Target, a bacterial CBS domain containing membrane protein: MPMHRFLEWHASQFMTKDVESVPSSLTLRELGALFDHNDYNSFPVVDNDVLVGLVTKLDFLKAFIFDTSHLMPHYGEVMSKTVGEVMMKDIVHVELETPLTKVLELMVKLRTRGFPVLEEGKLVGFISRTDLTHALTLATRDE

Starting design, a 69-residue minibinder: DEDELLEFALELFLQLKDLPYAERVRRARARYDEYGMEAPFEAVLEAVEILVALDAYMGGDLARMLRKN

Co-folded model of the target and the binder:
Amino acid sequence: MPMHRFLEWHASQFMTKDVESVPSSLTLRELGALFDHNDYNSFPVVDNDVLVGLVTKLDFLKAFIFDTSHLMPHYGEVMSKTVGEVMMKDIVHVELETPLTKVLELMVKLRTRGFPVLEEGKLVGFISRTDLTHALTLATRDE
Amino acid sequence: DEDELLEFALELFLQLKDLPYAERVRRARARYDEYGMEAPFEAVLEAVEILVALDAYMGGDLARMLRKN
Repeated sequence: MPMHRFLEWHASQFMTKDVESVPSSLTLRELGALFDHNDYNSFPVVDNDVLVGLVTKLDFLKAFIFDTSHLMPHYGEVMSKTVGEVMMKDIVHVELETPLTKVLELMVKLRTRGFPVLEEGKLVGFISRTDLTHALTLATRDE
Repeated sequence: DEDELLEFALELFLQLKDLPYAERVRRARARYDEYGMEAPFEAVLEAVEILVALDAYMGGDLARMLRKN
């Protein structure tokens, strides 16, 4: 059946290799522009070639909705906050050889939309829900 | 939780943002009553209204950003 092809595939075969990352010093204003320009839902955060976090559209929005520093939102001040201030720091990654079935299991278990892909501690790609959807479509083609 | 509240508020925002406030509140209440969320309606409405205000501050860019897949 088509699903047996999916069982044989791994992260490196479907990941985005030219990963766009952001520094932790990037402002939320700049981050918003990047989300508007690109179709990505998250960016790995890299400082000095080290993966330090992951920032999502939800992290961006939470900064405005759950801002406890003022009774009324000061959007200009929130827009001046940095990615480092809002990013998720306790991130899960996968490896080049991680099976797509394991990636899918982790996405469901951890309720995340993608993972950085590391090779010996170095960011080499990003595998997303969209990449898994593409793989599933290919696995079920000609049914 | 906060993710569930935010995601529900985003759905309401995208569907209702262009309505007058009174109509937005009425429709948001109806959707909330059907959803069965633990968070109070007032929290959901506040989040929706913050998103409307943020979208206006961004010149409509928030709605466009969120409608991308």

The site was a largely helical surface of the target, with a hydrophobic stretch made of F35, L58, F60, L61, F64, I65, F66, Y75 and M79. Around it lay charged residues, including D36, D39, K57 and K62, and a loop carrying L71, M72 and P73. The binder set helix 1 against target L58 to F66, helix 3 against F64, I65, Y75 and M79, and helix 4 against F35, D36 and F60. Every structure and binding outcome here was computed, and nothing was measured.

The first mutant, M65G in binder helix 4, was predicted to diminish binding sharply relative to the starting design. Binder M65 had rested against target F35 and F60 and made a backbone hydrogen bond with K57. With glycine, the binder could not be placed reliably. Glycine has no side chain to cover those aromatic rings and also tends to loosen helices, so either effect may have contributed.

L6F, in helix 1, gave a lower predicted affinity. The leucine had sat among target L58, L61, K62 and I65, and the mutant yielded no trustworthy model of the complex. Phenylalanine is also hydrophobic, so the likelier trouble was fitting a large, rigid ring against that target helix.

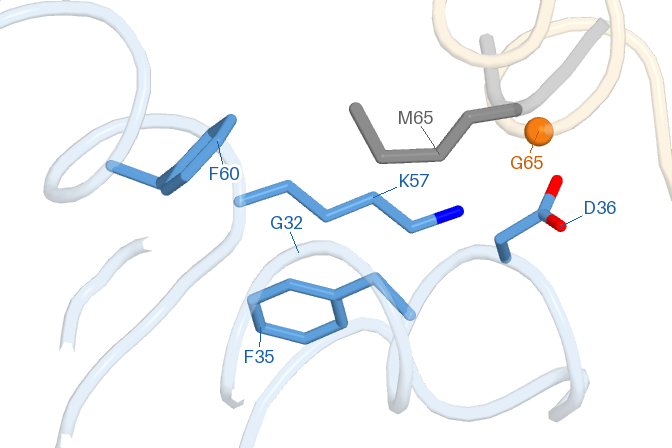
Binder change M65G near target F35, K57 and F60, with the old side chain in gray, the new one in orange and target residues in blue. Each close-up shows one of several predicted models, with close polar atoms joined by dashes; the text follows the consensus of the predictions, so the two can differ.



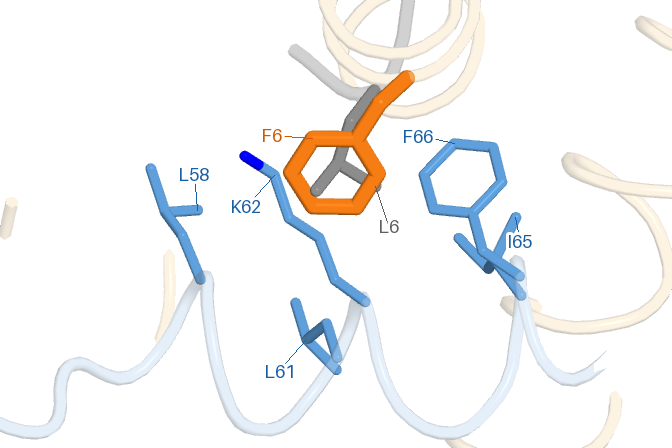
Binder change L6F among target L58, L61, K62 and I65.

Predicted binding was essentially unchanged by K68R at the end of helix 4. The lysine had hydrogen-bonded to the backbone of target D36. Arginine preserved that bond and added a salt bridge to target D39, but an ion pair at the edge of an interface competes with water and may be worth little. The starting design remained the current lead.

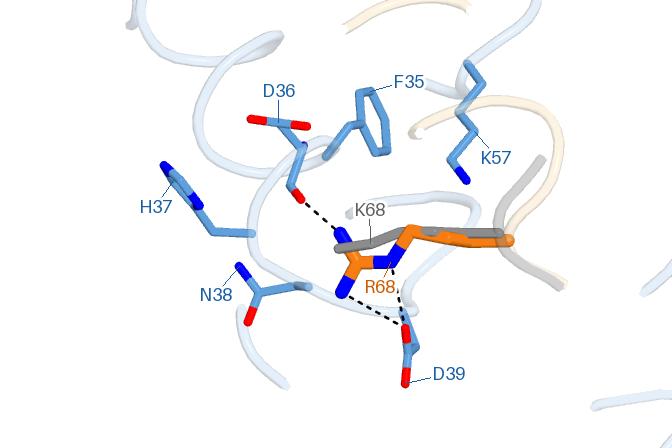
Binder change K68R beside target D36 and D39.

With E2W, near the start of helix 1, the design was expected to be a weaker binder. The glutamate had leaned on target F66. Although tryptophan can pair well with an aromatic ring, no dependable bound arrangement emerged, and the original contact alone did not explain the loss.

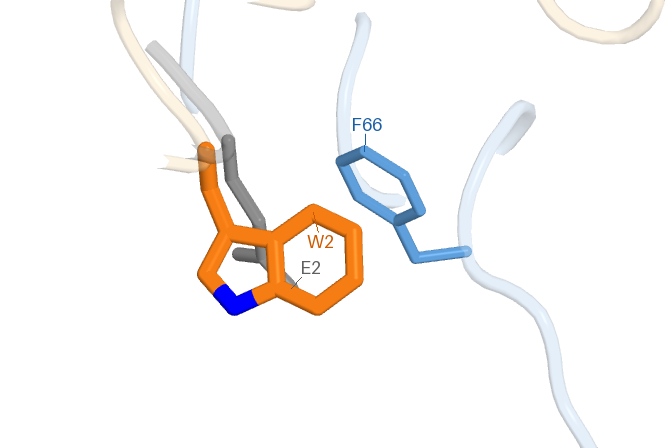
Binder change E2W next to target F66.

D61R in helix 4 was predicted to boost binding. Binder D61 had put a negative charge close to target D36, whereas the arginine lay against D36 and formed a salt bridge with it. Replacing a repulsion with an attraction probably accounted for the gain. This mutant became the current lead, and R61 was carried forward.

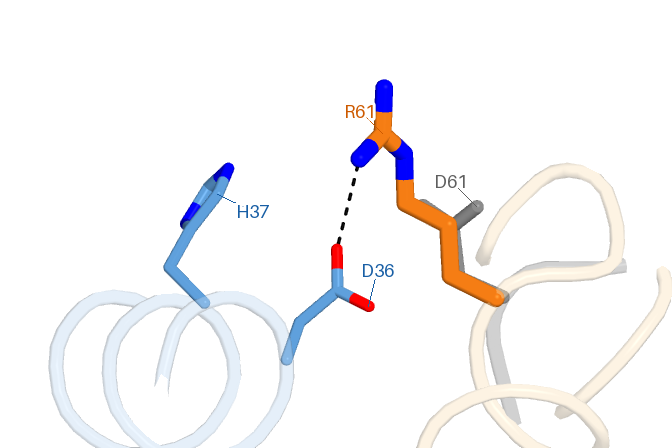
Binder change D61R with target D36 and H37.

M65D, made on that new lead, brought a large predicted loss. In place of the methionine's contacts with target F35 and F60, there was no convincing complex. Aspartate is short and costly to bury against aromatic rings, and here it would also have brought negative charge back to the neighborhood of target D36.

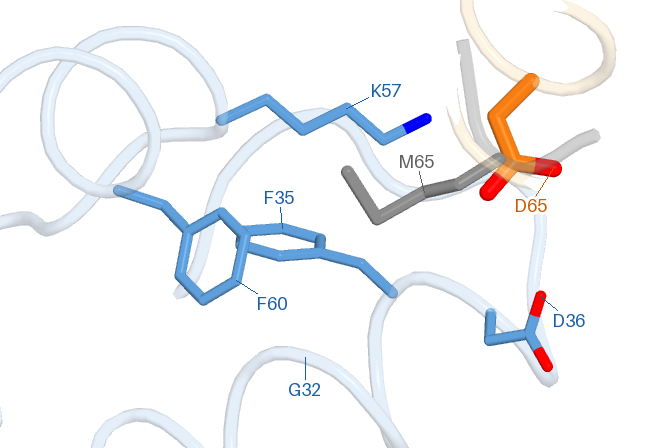
Binder change M65D near target F35, D36 and F60.

In helix 3, L54R left predicted affinity far lower. Binder L54 had nestled against target F64 and Y75, and the mutant's position on the target was uncertain. A leucine suits such an aromatic patch, while arginine presumably forced a long, charged group into a place with nothing to neutralize it.

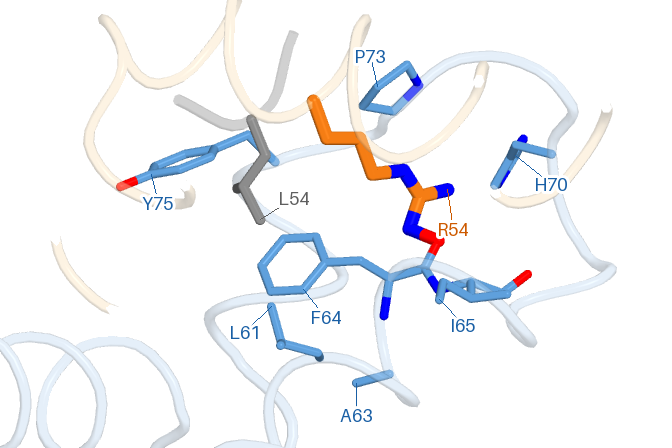
Binder change L54R facing target F64, I65 and Y75.

R61Y was expected to make a much weaker binder than the current lead. It removed the arginine that had touched and ion-paired with target D36, and no reliable bound structure resulted. Losing the positive charge was a plausible cause, perhaps compounded by the bulk of the tyrosine ring.

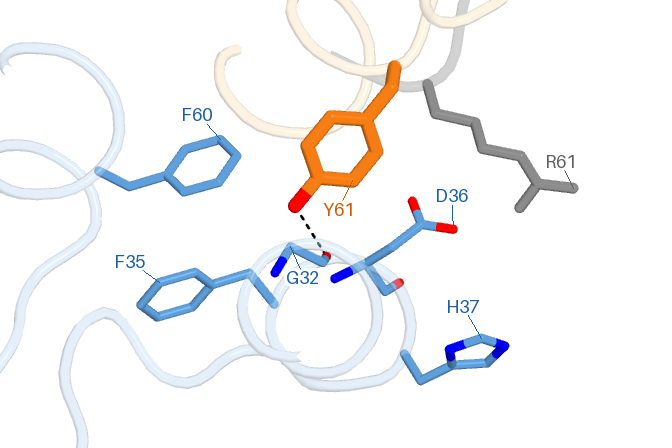
Binder change R61Y near target F35, D36 and H37.

M65H was predicted to diminish binding severely. The methionine's fit against target F35 and F60 gave way to a complex that could not be modelled with confidence. Histidine has reasonable bulk but is more polar and less pliable. Taken with glycine and aspartate, it suggested that this spot needed a flexible, nonpolar side chain.

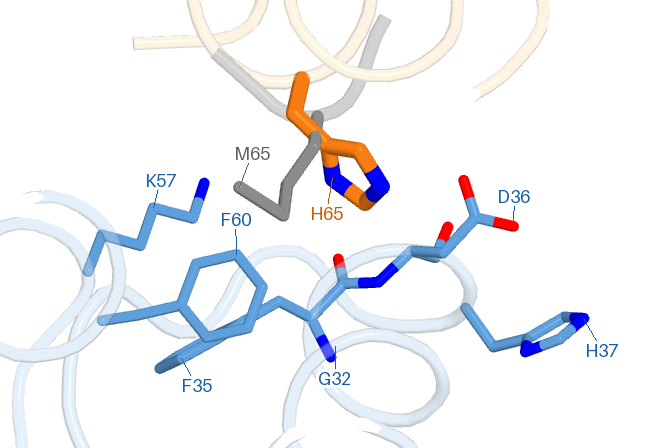
Binder change M65H beside target F35, K57 and F60.

A steep predicted loss followed L62W, also in helix 4. In the current lead, binder L62 lay against target L61, and the tryptophan mutant had no well-defined placement. The much larger indole probably could not fit without pushing the two surfaces apart or disturbing the binder's own helices.

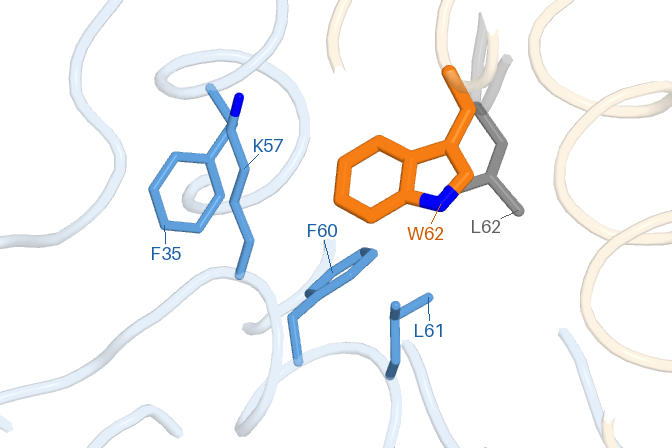
Binder change L62W with target K57, F60 and L61.

I50M in helix 3 made no appreciable difference to predicted affinity. The isoleucine had contacted target F64 and I65 and made a backbone hydrogen bond with Y75, and methionine retained only I65. Elsewhere, binder L54 picked up a backbone hydrogen bond with target Y75, binder A53 lost touch with Y75, and binder L6 traded target L61 for F66. These shifts may have roughly cancelled, and I50 was kept.

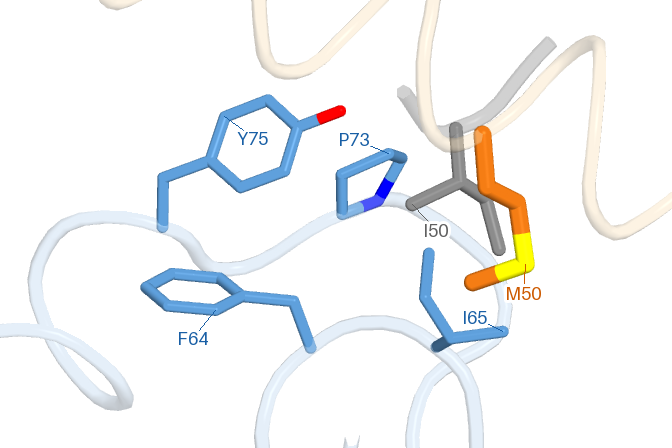
Binder change I50M among target F64, I65, P73 and Y75.

L6T in helix 1 produced a large predicted gain. Threonine touched the same target residues as leucine had: L58, L61, K62 and I65. The differences appeared elsewhere, as binder D3 and E7 came against target L58 and binder L66 reached target L61. A smaller side chain may have let the binder settle closer, which would also fit the result with phenylalanine. T6 joined R61 in the current lead.

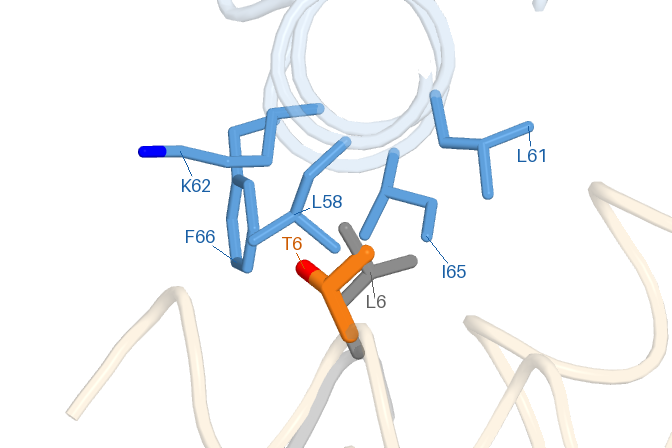
Binder change L6T among target L58, L61, K62 and I65.

Predicted affinity was higher with E46R in helix 3. The glutamate had made no lasting contact with the target, while arginine hydrogen-bonded to the backbone of target I65 and L71. Binder I50 also gained packing against target M72 and Y75, and binder Y57 gained a hydrogen bond to target R29. Arginine can donate hydrogen bonds to backbone carbonyls, as a charged glutamate cannot, and so it may have secured the target loop. The current lead now carried T6, R46 and R61.

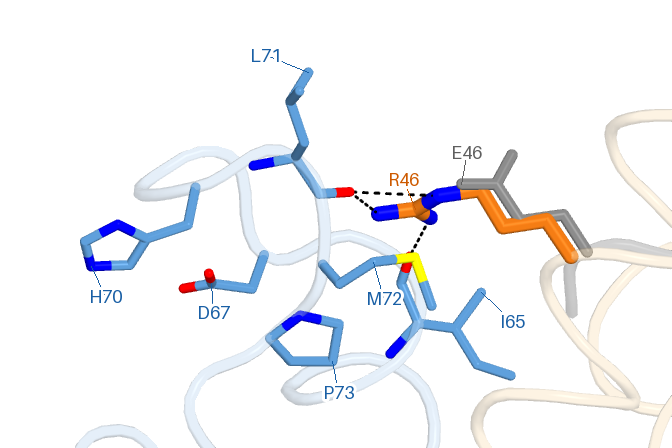
Binder change E46R beside target I65 and loop residues H70, L71, M72 and P73.

L54R was tried again on this lead and was predicted to diminish binding greatly. The leucine had still been lodged against target F64 and Y75, and the arginine mutant again lacked a credible bound structure. The contacts gained elsewhere apparently could not make up for a charge in that hydrophobic patch.

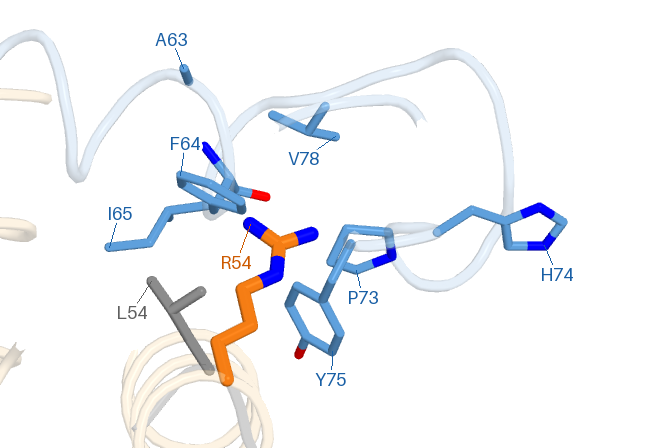
Binder change L54R, laid onto the earlier design's pose, near target F64, I65 and Y75.

L66V in helix 4 left predicted binding about level. The leucine had contacted target K57 and L61, whereas the shorter valine only grazed K57, and the bond from binder Y57 to target R29 disappeared. Those contacts therefore seemed to contribute little. The current lead kept L66.

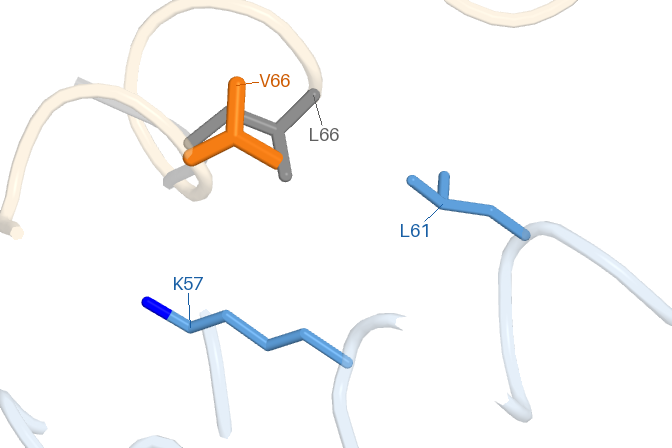
Binder change L66V with target K57 and L61.

At the binder's C-terminus, N69D was neutral for predicted affinity. Asparagine had both lain against and hydrogen-bonded to target N41, and aspartate retained the hydrogen bond. The two are similar in shape, and a chain end probably tolerates an extra charge easily. The change was not carried forward.

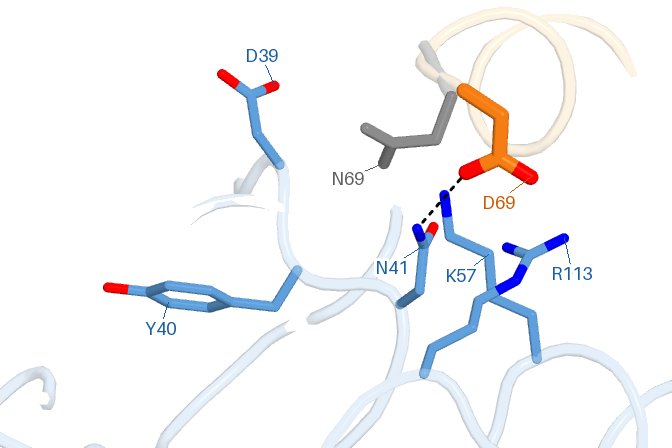
Binder change N69D near target D39, N41 and K57.

T6Y was expected to give a far weaker binder. Tyrosine still touched target L58, K62 and I65 but lost the threonine's contact with L61. Binder E7 also came away from target L58, and binder Y57 lost its bond to target R29. As with phenylalanine, a ring at this position probably held helix 1 off the target.

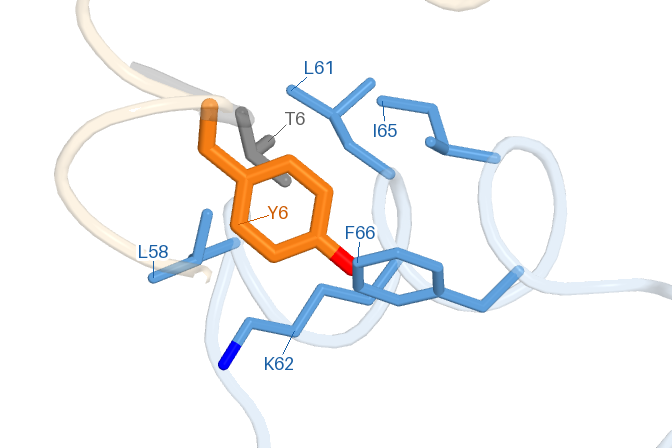
Binder change T6Y among target L58, L61, K62 and I65.

The best design combined L6T, E46R and D61R, with a confidently modelled interface and a far higher predicted affinity than the start: DEDELTEFALELFLQLKDLPYAERVRRARARYDEYGMEAPFEAVLRAVEILVALDAYMGGRLARMLRKN

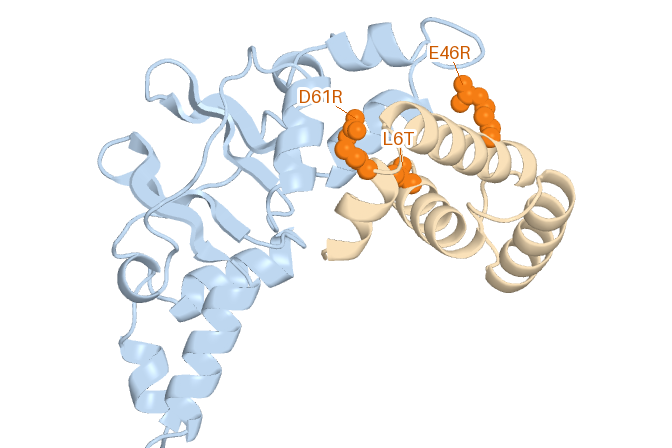
The whole final complex, with the target in pale blue, the binder in pale orange and the side chains from L6T, E46R and D61R as orange spheres.

For this target, the predictions favored a nonpolar center with closely fitted side chains: binder L54 against target F64 and Y75, binder M65 against target F35 and F60, and binder L62 against target L61. At binder position 6, facing target L58, L61, K62 and I65, they preferred a small threonine to leucine. Around that center they favored arginine at binder position 61, beside the acidic target D36, and at position 46, within reach of the backbone of target I65 and L71. The conservative changes at binder positions 50, 66, 68 and 69 mattered little, even when individual contacts came or went.

The predictions argued against charge at binder position 54, a polar or missing side chain at 65, and aspartate or tyrosine at 61. They also disfavored large aromatic rings at binder positions 2, 6 and 62, even though each faced hydrophobic target residues.